# Designing a minibinder against RsmD

The target is RsmD from *Candidatus* Legionella polyplacis, a methyltransferase that modifies a guanine in 16S ribosomal RNA. The site lies mostly in its C-terminal portion, where a lysine-rich loop and helix adjoin a partly hydrophobic loop and a β-strand.

Target sequence: MPNIKIIGGKYKGKIINFPNIKKLRPTLNFARERLFNWLLHDIKGSKCLDAFSGSGSLGFEAYSRGAKTITFIEISKKIFINLKRNALSFENNKFIIINGNAINFLKKKKKQFNIIFLDPPFKKKYINKFINTPILHQCLYKNGLLYTESNSAIMIDTNLWKQIKFKKKNNIFYGLYMKI

Starting binder, 75 residues: NPGVTVEFLLDEDGDLVDPGKVILSKKSKKSKKELIKEAKKSLKKKIKFQNKEHEEGEVPPLPKYNFSFKPLKKK

Backbone model:
Amino acid sequence: MPNIKIIGGKYKGKIINFPNIKKLRPTLNFARERLFNWLLHDIKGSKCLDAFSGSGSLGFEAYSRGAKTITFIEISKKIFINLKRNALSFENNKFIIINGNAINFLKKKKKQFNIIFLDPPFKKKYINKFINTPILHQCLYKNGLLYTESNSAIMIDTNLWKQIKFKKKNNIFYGLYMKI
Amino acid sequence: NPGVTVEFLLDEDGDLVDPGKVILSKKSKKSKKELIKEAKKSLKKKIKFQNKEHEEGEVPPLPKYNFSFKPLKKK
């Protein structure tokens, strides 16, 4: 069974198992390490959304590093069941785990997150579809942060987002943006 | 502040499919077609700048166009 390891925080070294499914791509260790270095001063006490959760690697790492709450959204029932199973190994039930479509869930919500992790499937240019609809922007608190992973160049609306960080490695585009 | 806003449309796949509309805050000597052509070039350069690592002290070019993006509505 494939796995990832929590890199830092309260649960450093904890193993997160996930099913061997071709469309499941966990964020690479160096990318998770870089992300949480970027978030060093923002993660504690934050309300986080893992919008395309997969293995939950970003959400579980955020919790280990001191996030207050994590909401996980995953459309695949099989992957969702695996998220729930791994979530049980974390004491103190701070997770909200949703089996469903991320956009449909977020349509019903107002501002409730400090940080959103946006790692949609590496298919077509889905990142640009999601980052440029108002739904994600509307769900962030003032000065909230959006993290992106993409296989294509990211087109941001600079009326809505201020670019804070960027890295390109192995044809993957990593971005951090602040809500204006 | 740019006096021209170009609203690009995005399809279901996240691709640009057409510019949608052009909004002018001031009169322009250029045709709508010319403004769209220049805006596409400007957008390409802006995206390239946004998608690279920057050296210390590097600043973005001054904007000539304001860009927004709107998903295509299903009919």

All structures and binding effects described here are computed, and none has been measured. Each design makes replacements in the parent sequence, the best binder so far, and is compared with it.

## L10→Q/L16→W/Q50→L

This design is predicted to weaken binding greatly. In the parent, strand residue L10 packs on target N132 and loop residue L16 on target M155, while Q50, in the helix, lies against target I156 and makes a backbone hydrogen bond with target Q163. The variant has no reliable pose, so the loss cannot be traced to one replacement.

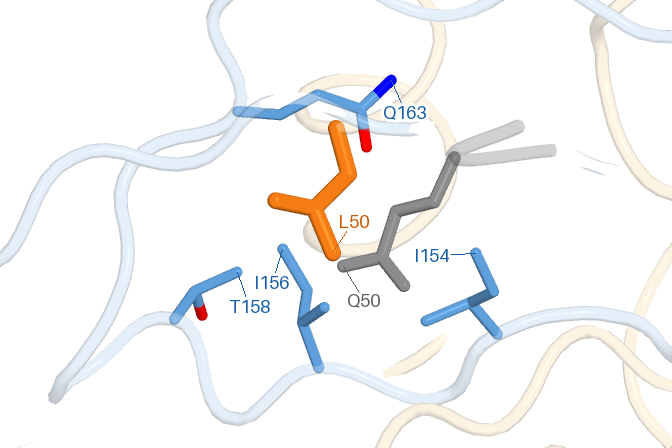
Q50→L laid onto the parent's pose near target I156 and Q163, with the old side chain gray, the new one orange and target residues blue. Each close-up shows one of several predicted models, with close polar atoms joined by dashes; the text follows the consensus of the predictions, so the two can differ.

## N51→T

Predicted affinity decreases sharply. Helix residue N51 sits among target A153, I154, F166 and F173 and hydrogen-bonds to the I154 backbone. Threonine keeps only F173 and adds a backbone hydrogen bond with target K168, while binder K46 loses target T158. The short, branched side chain probably cannot both fill this pocket and reach its backbone partner.

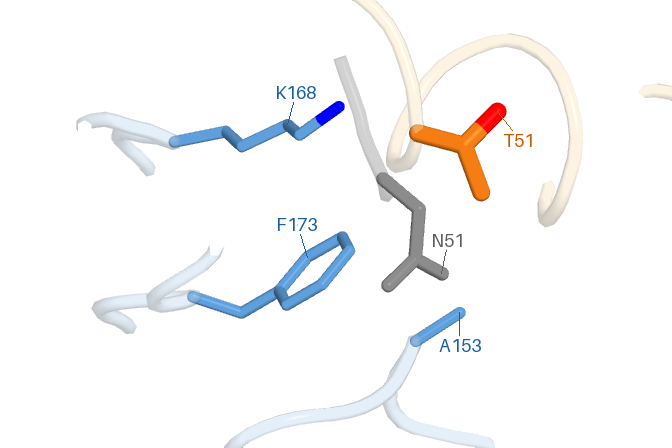
N51→T near target A153, K168 and F173, with the old binder laid onto the new pose.

## N51→R/E53→D/F69→I

These replacements are expected to hurt badly. They put a long, charged side chain at the pocket, shorten the loop residue that forms a salt bridge with target K167, and remove a strand residue's ring from target N132 and D157. No dependable pose emerges to show which matters most.

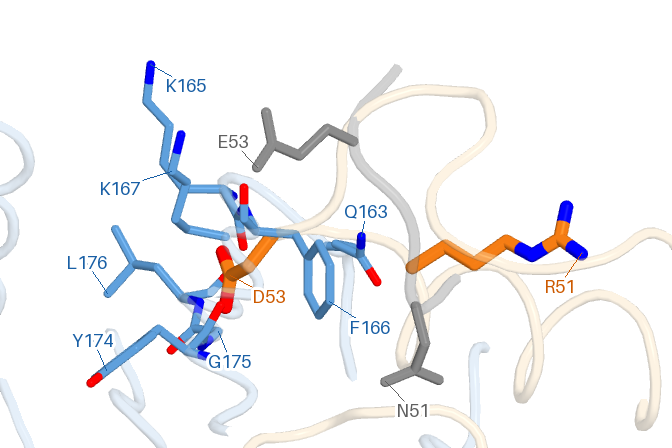
N51→R/E53→D laid onto the parent's pose near target K165, F166 and K167.

## G14→I/N51→M/E53→Q

The combination is predicted to be strongly deleterious, and its pose is uncertain. Loop residue G14 grazes target K125, N128, K129 and M155, perhaps leaving little room for isoleucine. Methionine lacks the hydrogen-bonding amide of N51, and glutamine lacks the charge that pairs E53 with target K167. Any of these could contribute.

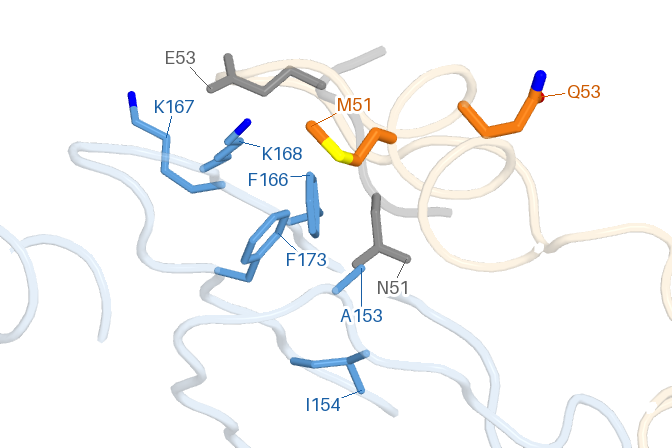
N51→M/E53→Q near target I154, F166, K167 and F173.

## G57→E

This replacement is predicted to weaken binding. Neither residue at this loop position touches the target steadily, although binder L10 loses its packing on target N132. The contacts do not explain the result well; the loop may need the flexibility of glycine.

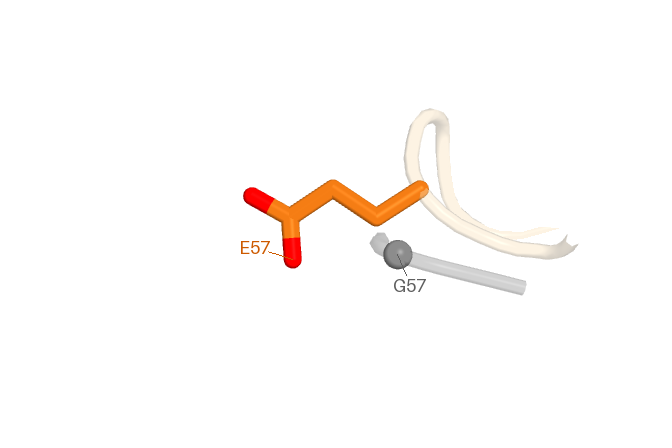
G57→E, with no target residue close enough to be drawn.

## D13→Y/Q50→Y/F69→H

A large decrease in affinity is predicted. The parent's loop residue D13 forms a salt bridge with target K124 and pairs its backbone with that of target K125. Tyrosine removes the charge, while the other replacements add bulk beside target I156 and polarity beside target N132. Without a trustworthy pose, these effects cannot be separated.

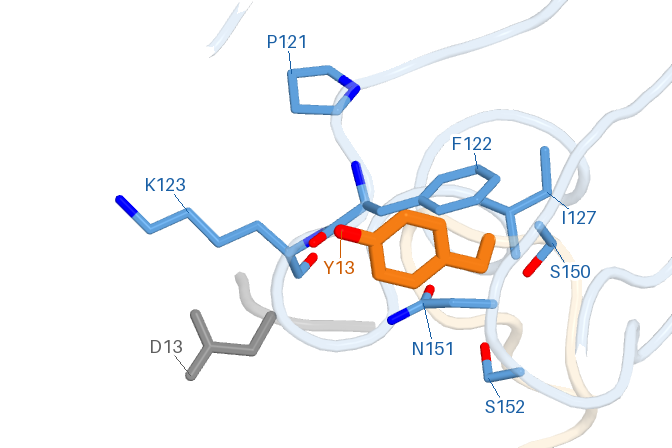
D13→Y laid onto the parent's pose near target F122, K123 and I127.

## K46→R/F49→W/E56→D

This design is predicted to strengthen binding. In the helix, F49 has no steady target contact, whereas the larger W49 reaches target F166, plausibly a good aromatic partner. R46 gives up the lysine's hydrogen bond to target T158 and only brushes I156 and T158. In the loop, D56 comes just within reach of target R34 and K167, which E56 does not steadily touch.

The pose also shifts: binder Q50 leaves target I156 and Q163, T5 gains a hydrogen bond to target N159, and L10 moves from target N132 to N128. The gain belongs to the three replacements together, and all enter the parent sequence.

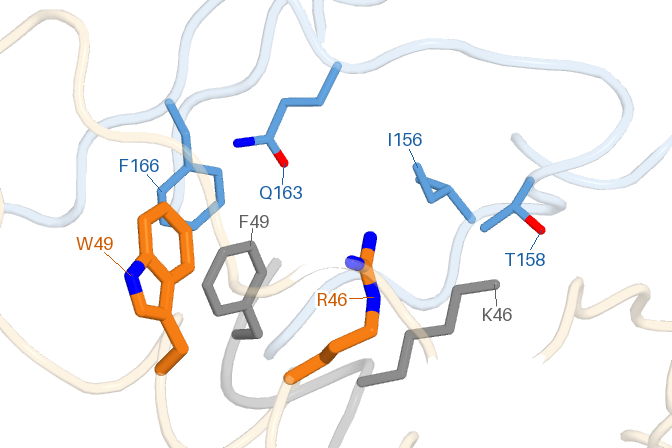
K46→R/F49→W near target I156, T158, Q163 and F166.

## V59→Q

Predicted affinity increases. Valine at this loop position has no steady partner, but glutamine hydrogen-bonds to the backbone of target Q163. Binder D56 also gains packing and a hydrogen bond with target W38, and N51 exchanges its backbone bond with target K168 for one from its side chain. The long amide appears to tether the loop to the target strand, and Q59 is carried forward.

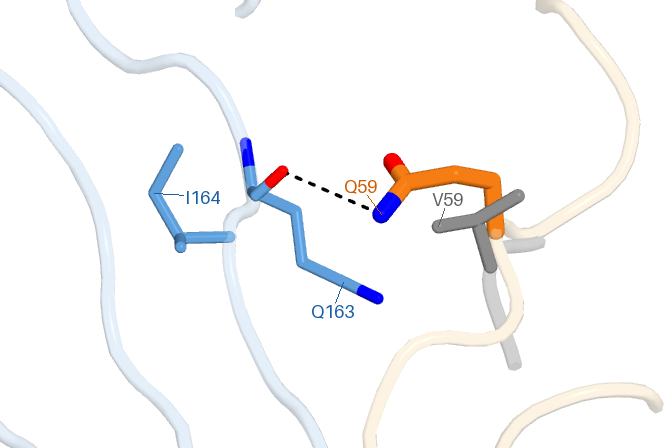
V59→Q near target Q163 and I164.

## E12→Y/E55→I/N66→R

These replacements are expected to hurt considerably, and no credible pose is found. In the parent, loop residue E12 bonds through its backbone to target K129, E55 skims target F166, and strand residue N66 hydrogen-bonds to target T158 and N159. Removing two acids and adding arginine may suit this lysine-rich site poorly, though no replacement is isolated.

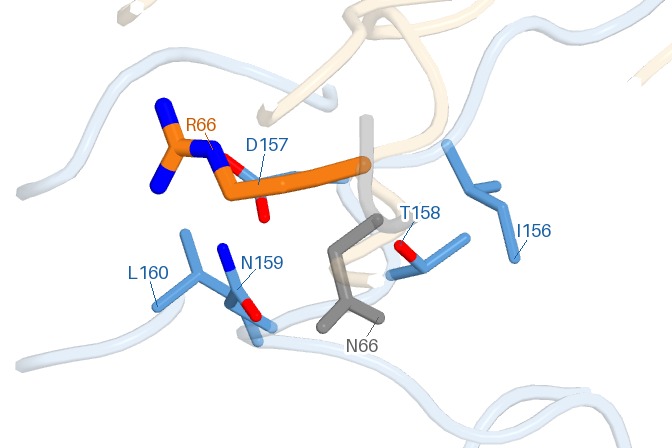
N66→R laid onto the parent's pose near target D157, T158 and N159.

## W49→S/Q59→S/F67→Y

Binding is predicted to weaken markedly. W49 now packs on target Q163 and F166, and serine loses both contacts. S59 scarcely reaches target Q163 and loses the hydrogen bond. On the strand, Y67 preserves the backbone bonds of F67 with target T158, so the shortened side chains are the likelier causes. Binder E12, D13 and D15 also lose contacts with target K129 or K125.

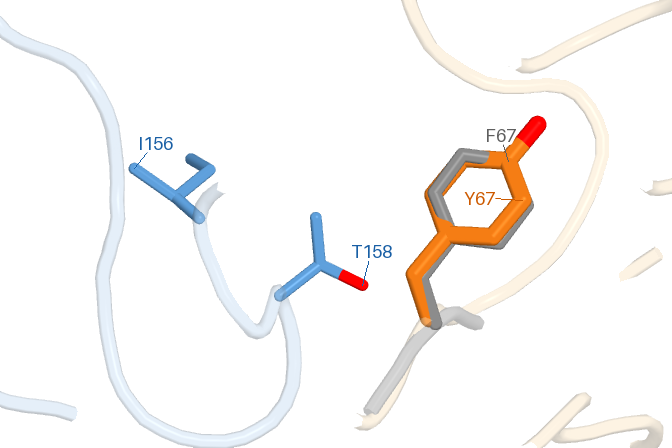
F67→Y near target I156 and T158.

## Q50→M/Q59→D/P60→L

This design is predicted to be highly deleterious. In the current parent, Q50 occupies the pocket first held by N51, among target A153, I154, F166 and F173, and bonds to the I154 backbone. Methionine retains only packing on A153 and F166. D59 loses target Q163, while L60 packs on it as proline does. The two lost amides are plausible causes, since each supplies a hydrogen bond to the target backbone.

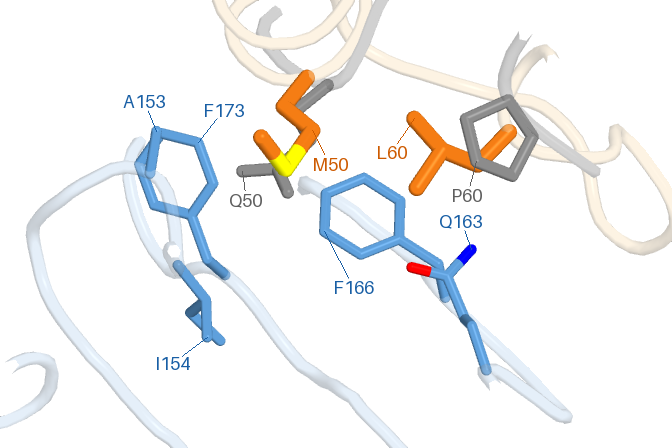
Q50→M/P60→L near target A153, I154, Q163, F166 and F173.

## D15→E/E55→R/F69→L

Predicted affinity decreases. Loop residue E15 keeps the salt bridge with target K125, and R55 loses only a faint contact with target F166. Like phenylalanine, L69 packs on target N132, M155, I156 and D157, and it adds a backbone bond with D157. These local changes explain little, but binder T5 and N66 lose contacts at target T158 and N159, suggesting that the strands sit less snugly.

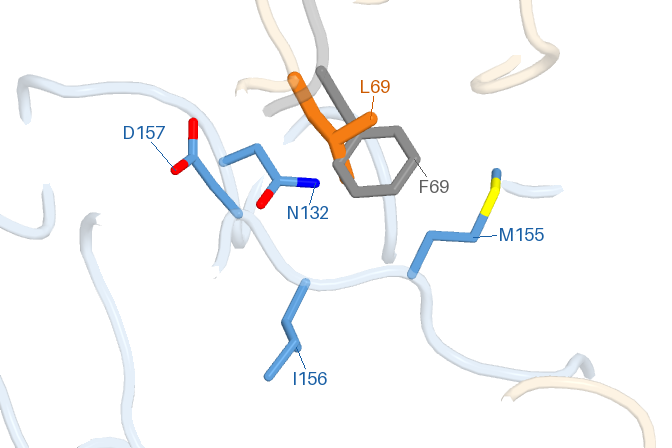
F69→L near target N132, M155, I156 and D157.

## D15→W/W49→H/D56→Y

This combination is expected to hurt severely. W15 packs on target K125 but cannot form the salt bridge, and H49 loses the tryptophan's packing. The parent's D56 packs on and hydrogen-bonds to target W38, pairs with the target F166 backbone and forms a salt bridge with target K167. Tyrosine trades all of this for packing and a hydrogen bond at target K165. Each position loses something, so none can be singled out.

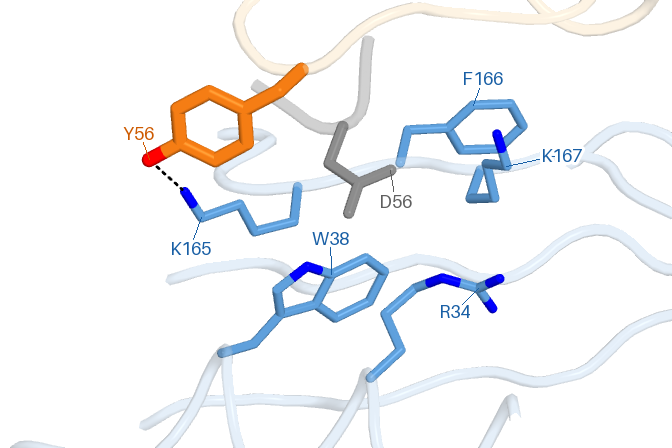
D56→Y near target W38, K165, F166 and K167.

## D56→M

On its own, this replacement is predicted to weaken binding greatly. Methionine keeps none of the aspartate's contacts, and the hydrogen bonds from binder Q59 to target Q163 and from N51 to target K168 also disappear. A short carboxylate can accept a hydrogen bond from tryptophan while pairing with lysine, which probably secures the whole loop.

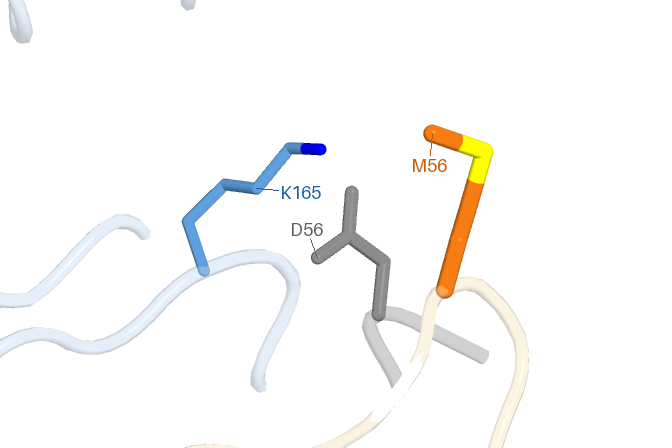
D56→M near target K165, with the old binder laid onto the new pose.

## Q59→T

Threonine is predicted to be deleterious here. It makes no steady target contact, and binder D56 lets go of target W38, largely undoing the changes that came with glutamine. Polarity alone seems insufficient: serine, aspartate and threonine are all shorter than glutamine, and all miss the target Q163 backbone.

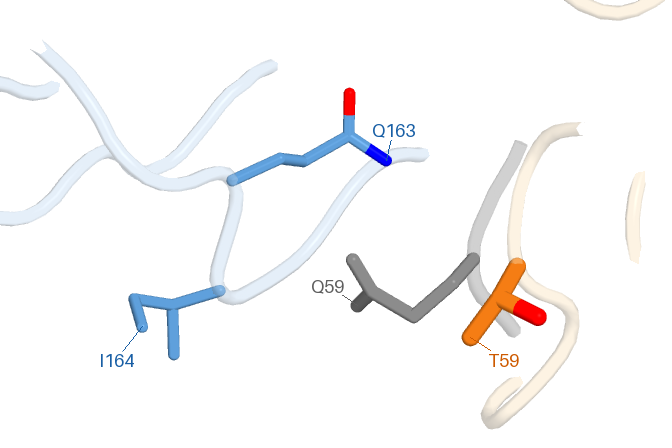
Q59→T near target Q163 and I164.

## E12→Y/G14→Q/L16→I

Predicted affinity falls steeply, and the pose cannot be established. All three replacements lie in the binder loop facing target K125, N128, K129 and M155. They remove an acid, give the glycine position a side chain and move the branch point of the residue on target M155. Crowding is possible, but the cause remains unresolved.

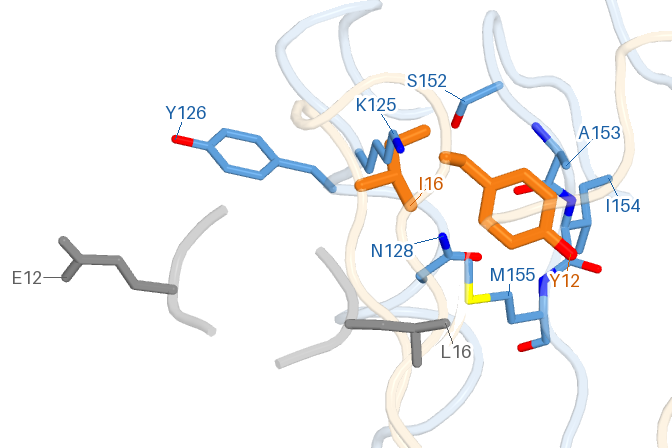
E12→Y/L16→I laid onto the parent's pose near target K125, N128 and M155.

## R46→K

Restoring lysine is expected to hurt. Arginine lightly touches target I156 and T158, and lysine only I156, a difference that hardly explains the outcome. Farther away, binder D56 loses target W38 and its backbone pairing with target F166. Arginine may therefore help indirectly, by supporting the pose in which that loop engages.

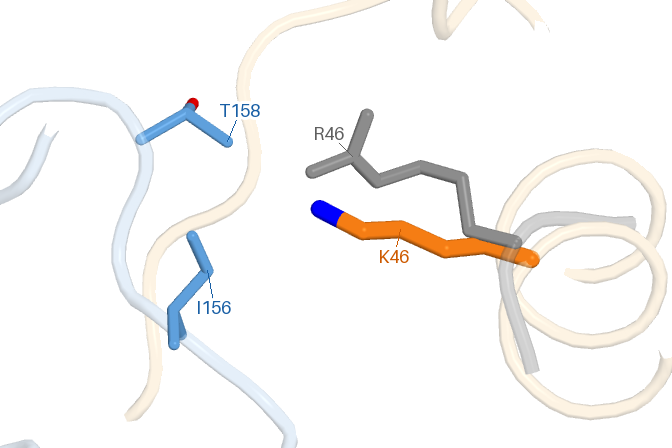
R46→K near target I156 and T158.

## What RsmD wants from a binder

The best design carries K46→R/F49→W/E56→D/V59→Q. It has a confidently modelled interface and is predicted to bind far better than the starting binder.

Final sequence: NPGVTVEFLLDEDGDLVDPGKVILSKKSKKSKKELIKEAKKSLKKRIKWQNKEHEDGEQPPLPKYNFSFKPLKKK

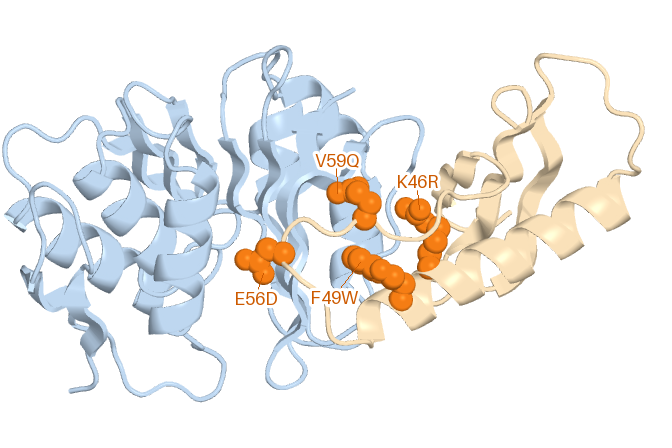
The final complex, with the target pale blue, the binder pale orange and the side chains that differ from the start as orange spheres.

The predictions favor an amide in the pocket formed by target A153, I154, F166 and F173, where it can both pack and bond to the backbone. Binder Q50 fills this role, with N51 alongside, bonded to target K168. Single replacements support aspartate at binder position 56, between target W38 and K167, glutamine at 59, long enough to reach the target Q163 backbone, and arginine at 46. Glycine is preferred to glutamate at 57.

Other preferences rest on combined replacements and are less certain. They include a large aromatic at binder position 49 against target Q163 and F166, acids at 13 and 15 facing target K124 and K125, and leucine at 16 on target M155. Along target residues 155–159, the binder strand offers hydrogen bonds from N66 and the F67 backbone, and hydrophobic packing from F69.

The predictions argue against replacing the amides at binder positions 50 and 51, shortening 49 or 59, removing the acids that pair with target lysines, and adding bulk to the loop around G14.